# Substitutions in a minibinder against tRNA(adenine(34)) deaminase

The binder covered a surface of tRNA(adenine(34)) deaminase, from the Terrabacteria group, made of an exposed strand, the adjoining turn and flanking helices. One helix presented aromatic and aliphatic side chains, and another presented lysines.

Target sequence: MNDRYFMELAYKNAKKAYKMDESPIGAVIVRGNEVISCGYNKKNKTNDVTNHAEIIAIRKACKKLNNWRLNDCKIYITLEPCPMCASAIRQARIKEIYYNESNRNSQNIEIIEKILSVTDINPKVKITKTDFSDLAANNILNSFYQKKR

Starting binder, 94 residues: GLNEEYLEELEKAMNSDKPSLFVLRKQEDGTYKLKGSDDPDEYMDYDPDDEETIPFIAKFNEEETKKFLEILEYAEKEGKSIQYLREKIFELFQ

Structure prediction before any mutation:
Amino acid sequence: MNDRYFMELAYKNAKKAYKMDESPIGAVIVRGNEVISCGYNKKNKTNDVTNHAEIIAIRKACKKLNNWRLNDCKIYITLEPCPMCASAIRQARIKEIYYNESNRNSQNIEIIEKILSVTDINPKVKITKTDFSDLAANNILNSFYQKKR
Amino acid sequence: GLNEEYLEELEKAMNSDKPSLFVLRKQEDGTYKLKGSDDPDEYMDYDPDDEETIPFIAKFNEEETKKFLEILEYAEKEGKSIQYLREKIFELFQ
Repeated sequence: MNDRYFMELAYKNAKKAYKMDESPIGAVIVRGNEVISCGYNKKNKTNDVTNHAEIIAIRKACKKLNNWRLNDCKIYITLEPCPMCASAIRQARIKEIYYNESNRNSQNIEIIEKILSVTDINPKVKITKTDFSDLAANNILNSFYQKKR
Repeated sequence: GLNEEYLEELEKAMNSDKPSLFVLRKQEDGTYKLKGSDDPDEYMDYDPDDEETIPFIAKFNEEETKKFLEILEYAEKEGKSIQYLREKIFELFQ
């Protein structure tokens, strides 16, 4: 399993956001073992509340594959997705979400799981928290919030 | 030739204990270049928006290496697109 390496790539993208004074969140979409797209947070720079790492990665993946359906894809995210991103991931038909850090201001994973398990024509989305604590131990997210205070 | 460059990268990967990040890029002359690293601190910069690249993570065994070389040689000889390679790589590592 290559989960560790895909998450490392997500953290490299989070560092790009940090360098641009954005929330240091990164996302990587993969198909099999191919990296299809990467995204990092751009909300402040673009004044676009929807420009989360996940949304950017989804847009890019759809363009690269020339398909709005990402059925064979997984998404690796440094931080627990918000409800907006969880819904977008479900609409894109991504089957699996991996995230490494929990949301420190909210433990709303139950809400995310409900969104991902809605029984309709879209397949259910599996969500798994990884435990790569050494990747998280960089304290880049803490440093970012300290700077903003 | 180009097969010698592929062999060097793949032999390095086969001798590694861990997966490597590879970047396969179609050249203007229809050939492909392969670069890889098994060290996360040495992961190559690549542009994931480049339509002529396939960045992928793999640990090759001997059988997979032989099949991958056959796929590359066929793709170069027949002028196959990057999309053909994307699908063949996907199938190879299922």

Binder Pro55 and Ile57 paired their backbones with target Val35 and Asn33, while binder Asp49, Arg86 and Glu87 formed salt bridges nearby. Each step was compared with the baseline, the best design up to that point. All structures and changes in binding came from computation, not experiment.

## Leu21 to Asn, Glu52 to Asp, Gln83 to Glu

None of the replaced residues touched the target steadily. The variant ranked lower than the starting design. Asn21 met target Tyr5, but binder Pro19 left that ring, and binder Phe56 and Phe93 left target Asn33. A polar residue in the binder's strand may have disturbed its packing.

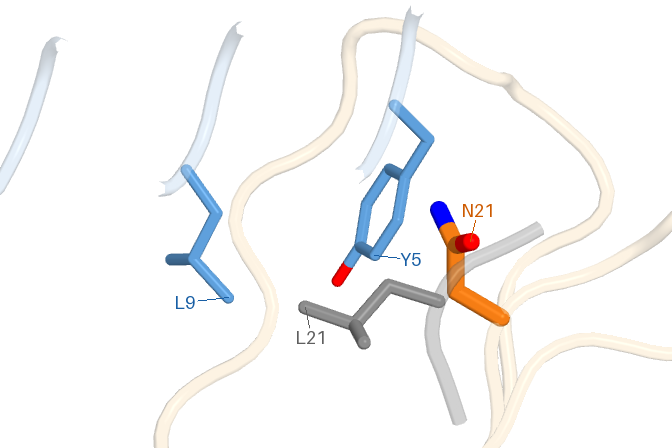
Leu21 to Asn, with the old side chain gray, the new one orange, and target Tyr5 and Leu9 blue. Only one of the repeated predictions is pictured each time, with dashes for its possible hydrogen bonds; the text goes by what most predictions agree on, which may be fewer bonds.

## Pro40 to Ile, Glu51 to Pro, Ile57 to Val

Pro40 had made a backbone hydrogen bond to target Lys12, Ile57 had rested on target Tyr5 and Phe6, and Glu51 had no steady partner. Predicted binding was stronger, and all three substitutions entered the baseline. Ile40 lay against target Glu8, Leu9 and Lys12, while Val57 kept its predecessor's contacts and added target Asn2. Fuller coverage of this helix probably helped, though no substitution was tested alone.

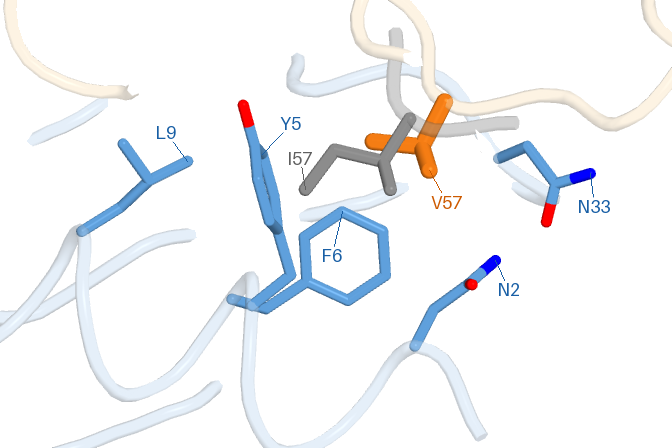
Ile57 to Val, beside target Asn2, Tyr5, Phe6 and Asn33.

## Leu2 to Ile, Pro55 to Ile, Val57 to Pro

Pro55 and Val57 had supplied the backbone pairing, whereas Leu2 lay outside the interface. Together these substitutions were predicted to be harmful. Ile55 still paired with target Val35, but Pro57 lost the hydrogen bonds to target Asn33, plausibly because proline has no amide hydrogen to donate.

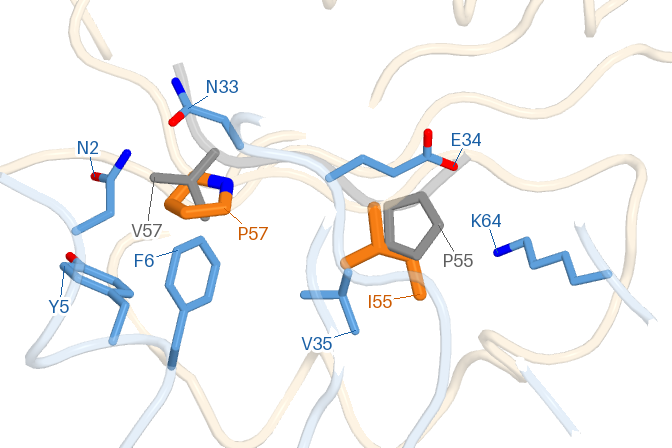
Val57 to Pro and Pro55 to Ile, along target Asn33, Glu34 and Val35.

## Leu21 to Asn, Met44 to Phe, Phe56 to Asn

The original residues had touched target Tyr5, Lys12 and Glu34, respectively. This variant ranked far lower and could not be placed reliably on the target. Making two hydrophobic strand residues polar may have undermined the binder's sheet.

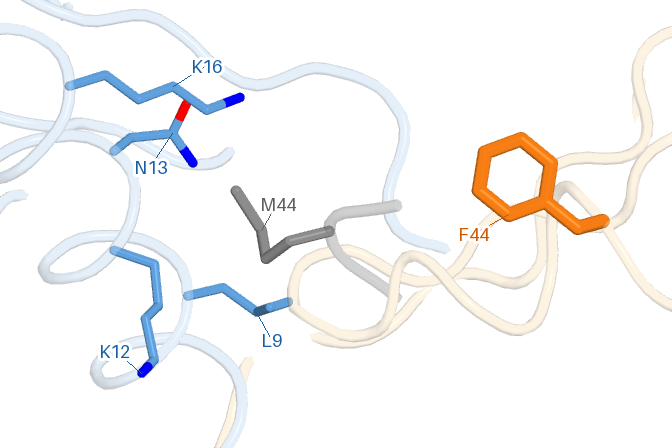
Met44 to Phe, laid onto the earlier pose near target Leu9, Lys12, Asn13 and Lys16.

## Leu21 to Phe, Pro48 to Asp, Phe90 to His

Leu21 had contacted target Tyr5, Pro48 target Cys38 and Lys64, and Phe90 target Arg31, Gly32 and Asp72. Predicted binding weakened. Phe21 stayed on Tyr5, and Asp48 hydrogen-bonded to the Cys38 backbone and formed a salt bridge with target Lys60, but His90 retained only Arg31. Lost packing may have outweighed the polar gains.

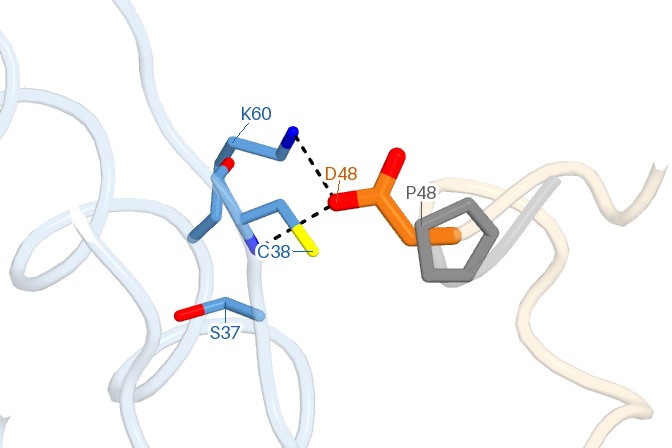
Pro48 to Asp, beside target Ser37, Cys38 and Lys60.

## Met44 to His, Asp49 to Glu, Phe90 to Met

Met44 had leaned on target Lys12, Asp49 had paired with target Lys60, and Phe90 had covered the target's turn. The design ranked far below the baseline. Glu49 preserved the salt bridge, but His44 made no steady contact and Met90 reached only target Arg31, suggesting a cost from thinner packing at both sites.

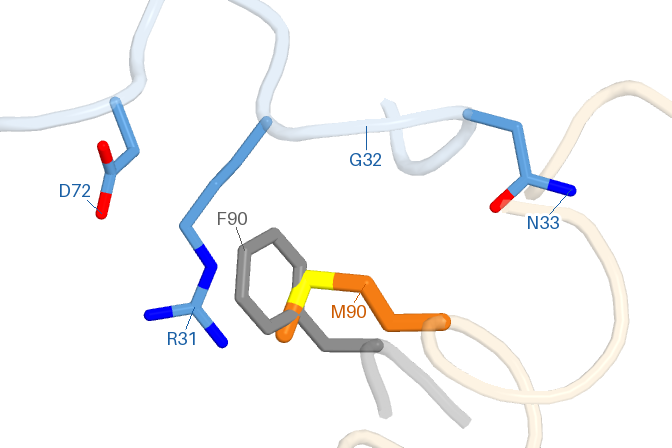
Phe90 to Met, near target Arg31, Gly32 and Asp72.

## Ile40 to Phe, Met44 to Val, Phe56 to Ala

Ile40 and Met44 had met the target helix around Lys12, and Phe56 had adjoined target Glu34. Predicted binding was much weaker, with no dependable model of the complex. Crowding by Phe40 or a cavity left by Ala56 could have contributed.

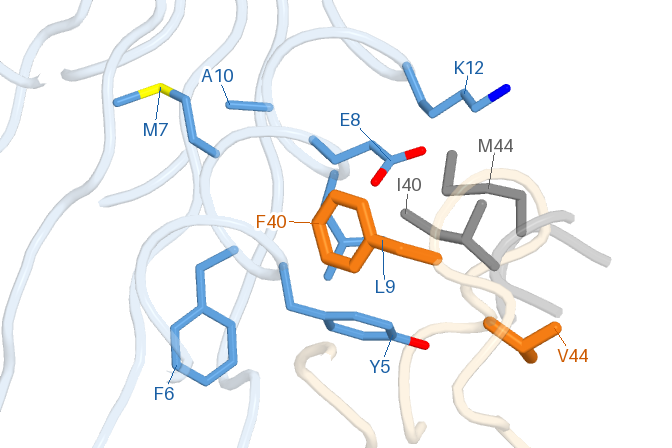
Ile40 to Phe and Met44 to Val, overlaid on the earlier pose beside target Glu8, Leu9 and Lys12.

## Leu21 to Trp, Asp50 to Trp, Phe90 to Asp

Leu21 had touched target Tyr5, Asp50 had grazed target Lys64, and Phe90 had lain over the turn. The variant ranked lower. Trp21 spread across target Tyr5, Phe6, Leu9 and Val35, while Trp50 found no steady partner. Asp90 scarcely reached the turn, and binder Glu87 lost its salt bridge to target Arg31. Extra packing in one place apparently did not offset losses in another.

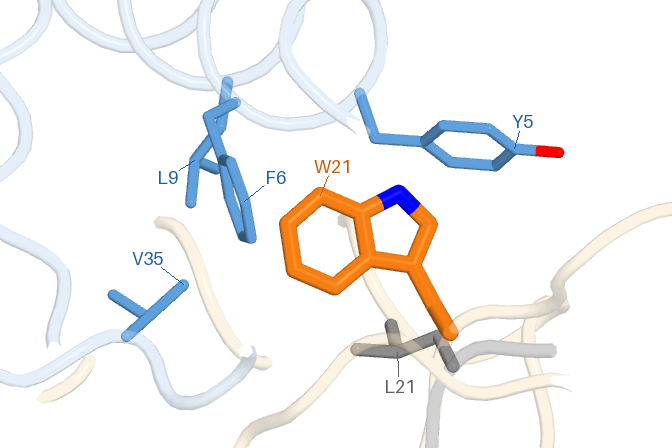
Leu21 to Trp, with target Tyr5, Phe6, Leu9 and Val35.

## Pro48 to Val, Arg86 to Tyr, Phe90 to Asp

Before this step, Pro48 sat against target Cys38, Arg86 formed a salt bridge with target Glu34, and Phe90 reached target Asp72. The combination was predicted to be very harmful, and its placement was uncertain. Removing a positive charge and adding a negative one near these acidic residues was a plausible cause.

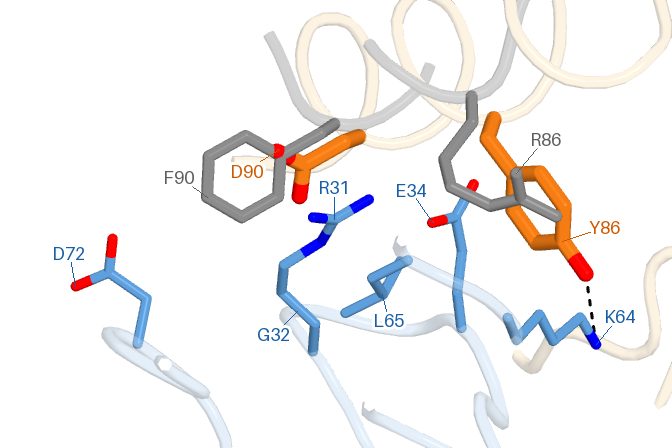
Arg86 to Tyr and Phe90 to Asp, with target Arg31, Glu34 and Asp72.

## Met44 to Trp, Pro55 to Val, Phe90 to Met

Met44 had contacted target Lys12, Pro55 target Val35, and Phe90 the turn. Binding was predicted to be weaker. Val55 preserved the backbone pairing, and Trp44 took up contact with target Leu9 as binder Tyr43 lost it. Met90 again missed target Gly32 and Asp72, which may explain part of the decline.

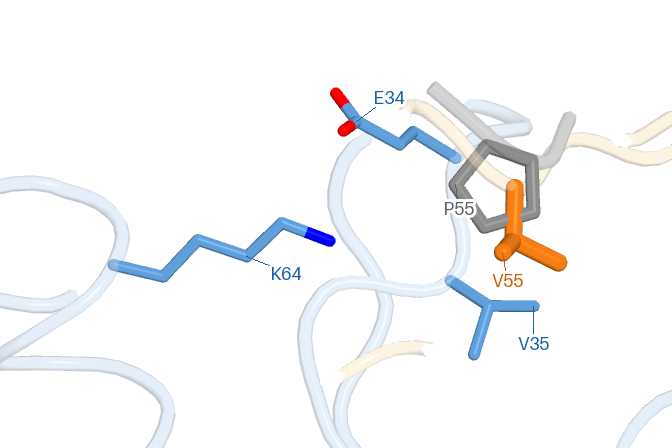
Pro55 to Val, beside target Glu34, Val35 and Lys64.

## Arg86 to Tyr

Arg86 had paired with target Glu34, although it also lay near the like charge of target Lys64. This substitution alone ranked far lower. Tyr86 touched target Glu34, Ile36 and Lys64 and hydrogen-bonded to the lysine, but the salt bridge was gone, and binder Tyr43 and Ile54 lost contacts. Charge pairing with Glu34 seemed to matter more than the added packing.

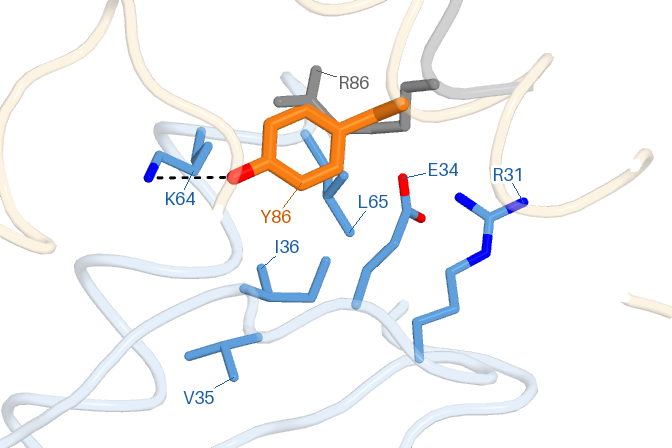
Arg86 to Tyr, among target Glu34, Ile36 and Lys64.

## Leu7 to Asp, Phe56 to Asn, Val57 to Phe

Leu7 had no steady target contact, Phe56 had touched target Glu34, and Val57 had fitted against target Asn2, Tyr5 and Phe6. Predicted binding fell sharply, and no reliable arrangement emerged. The pairing strand may have tolerated the added polarity or bulk poorly, or Asp7 may have destabilized the binder.

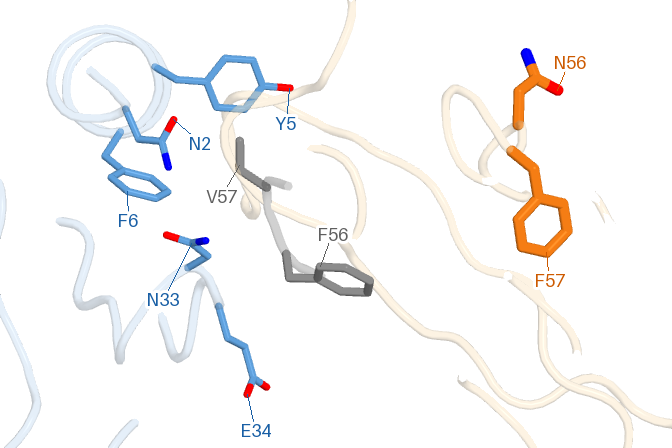
Val57 to Phe and Phe56 to Asn, laid onto the earlier pose near target Tyr5, Phe6 and Glu34.

## Val57 to Ala, Glu87 to Asp, Phe93 to Tyr

Val57 had nestled against the target's first helix, Glu87 had paired with target Arg31, and Phe93 had brushed target Asn33. The variant ranked much lower. Asp87 and Tyr93 behaved like their predecessors, while Ala57 kept its backbone bonds but lost target Asn2 and Tyr5. Alanine was probably too small for this site.

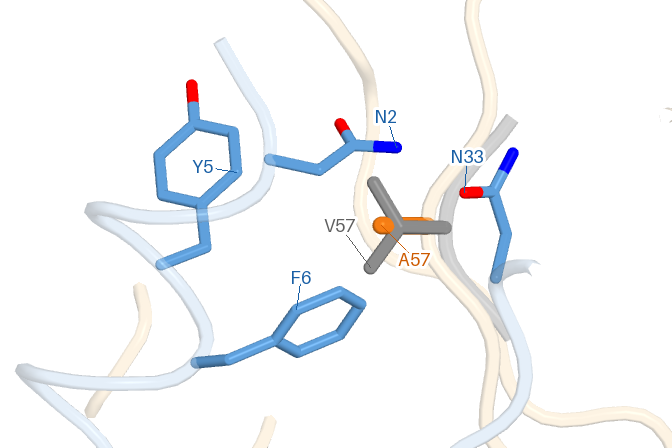
Val57 to Ala, facing target Asn2, Tyr5, Phe6 and Asn33.

## Tyr43 to Phe, Pro48 to Leu, Phe56 to Leu

Tyr43 had touched target Leu9, Pro48 target Cys38 and Lys64, and Phe56 target Glu34. Predicted binding was far stronger, and this design became the baseline. Phe43 met target Val35, Leu48 added target Leu9 and Val35, and Leu56 stayed on Glu34. Binder Asp49 and Thr53 gained hydrogen bonds to Cys38 and Lys64, respectively. A hydrophobic cluster around Val35 may have seated the binder's loop better, although individual contributions remained unresolved.

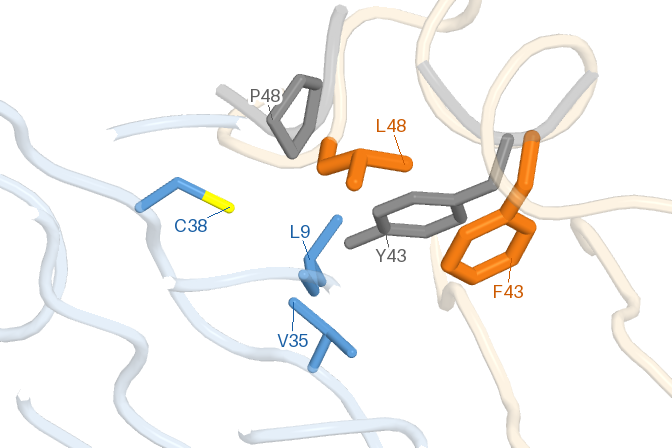
Pro48 to Leu and Tyr43 to Phe, with target Leu9, Val35 and Cys38.

## Asp49 to Ser, Val57 to Asn, Phe90 to Thr

Asp49 had engaged target Cys38 and Lys60, Val57 the target's first helix and Asn33, and Phe90 the turn. The variant ranked far below the new baseline and had no trustworthy bound structure. Giving up a salt bridge and two hydrophobic side chains probably removed too much support.

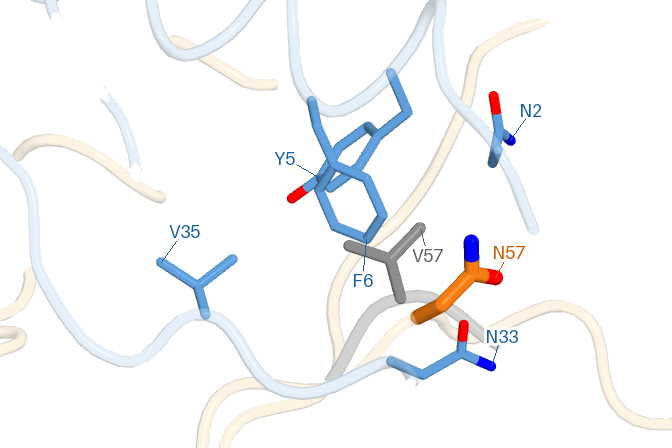
Val57 to Asn, near target Tyr5, Phe6 and Asn33.

## Pro51 to Asn, Val57 to His, Phe90 to His

Pro51 had rested on target Lys64, Val57 on the target's first helix, and Phe90 on the turn. These substitutions were predicted to be harmful. His57 preserved most of valine's contacts, but Asn51 only skimmed target Lys63 and Lys64, His90 kept just target Arg31, and binder Phe43 left target Val35. Scattered packing losses were the likely reason.

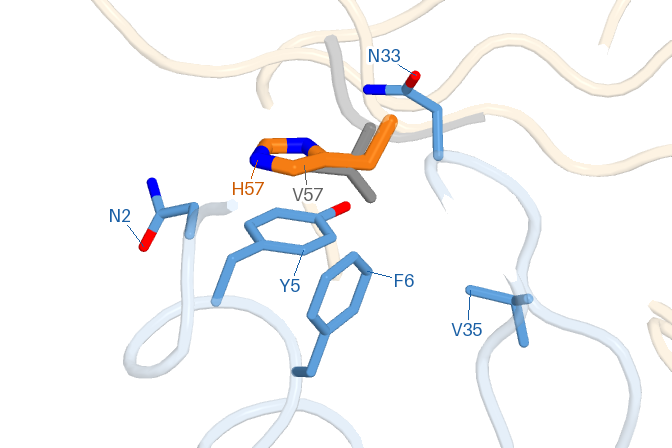
Val57 to His, beside target Asn2, Tyr5, Phe6 and Asn33.

## Asp45 to Glu

Asp45, in the binder's second helix, had no steady target contact. The variant ranked higher, and the substitution was kept. Glu45 also lacked a partner, so contacts did not explain the gain, though glutamate's greater preference for helices may have contributed.

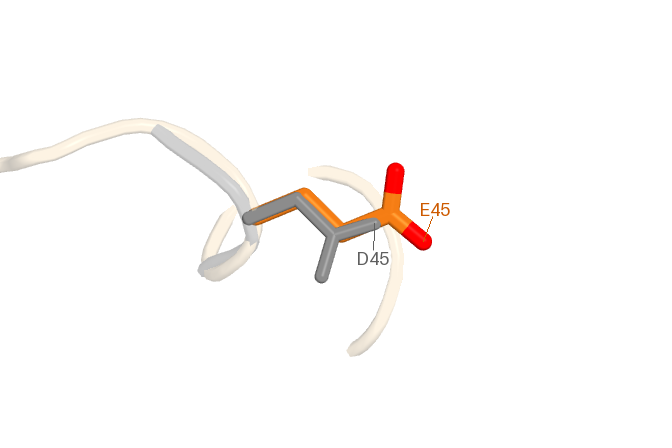
Asp45 to Glu, with no target residue close enough to be drawn.

## The design carrying Ile40, Phe43, Glu45, Leu48, Pro51, Leu56 and Val57

This was the best design overall. It ranked far above the start, with a confidently predicted interface.

Final sequence: GLNEEYLEELEKAMNSDKPSLFVLRKQEDGTYKLKGSDDIDEFMEYDLDDPETIPLVAKFNEEETKKFLEILEYAEKEGKSIQYLREKIFELFQ

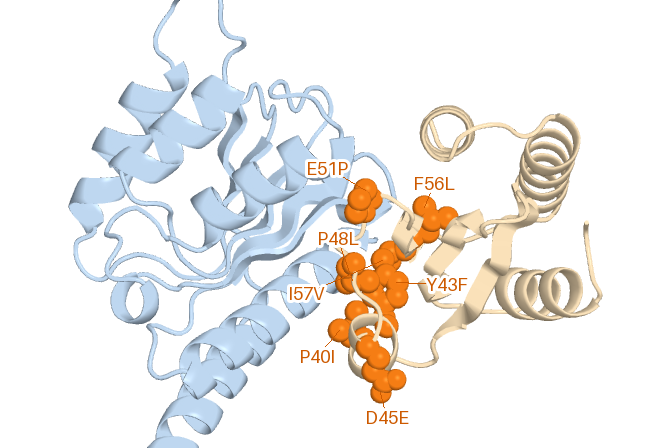
The final complex, with the target pale blue, the binder pale orange and the substituted side chains as orange spheres.

The predictions favored a binder strand paired with target Val35 and Asn33 through binder positions 55 and 57. Proline, isoleucine and valine all maintained pairing at 55, whereas 57 appeared to need a backbone amide hydrogen and a medium, branched hydrophobic side chain. They also favored nonpolar residues at binder positions 40, 43 and 48, together covering target Leu9 and Val35, with methionine retained at 44 and a sizeable hydrophobic residue at 56.

Around this center, the favored design matched binder Asp49, Arg86 and Glu87 to target Lys60, Glu34 and Arg31, and laid binder Phe90 over the turn. The clearest thing to avoid was trading the Arg86 salt bridge for tyrosine packing. The predictions also disfavored small or polar residues at binder positions 56 and 57, proline or aromatic rings at 57, and every replacement tried for Phe90, although those lessons rested on combined substitutions.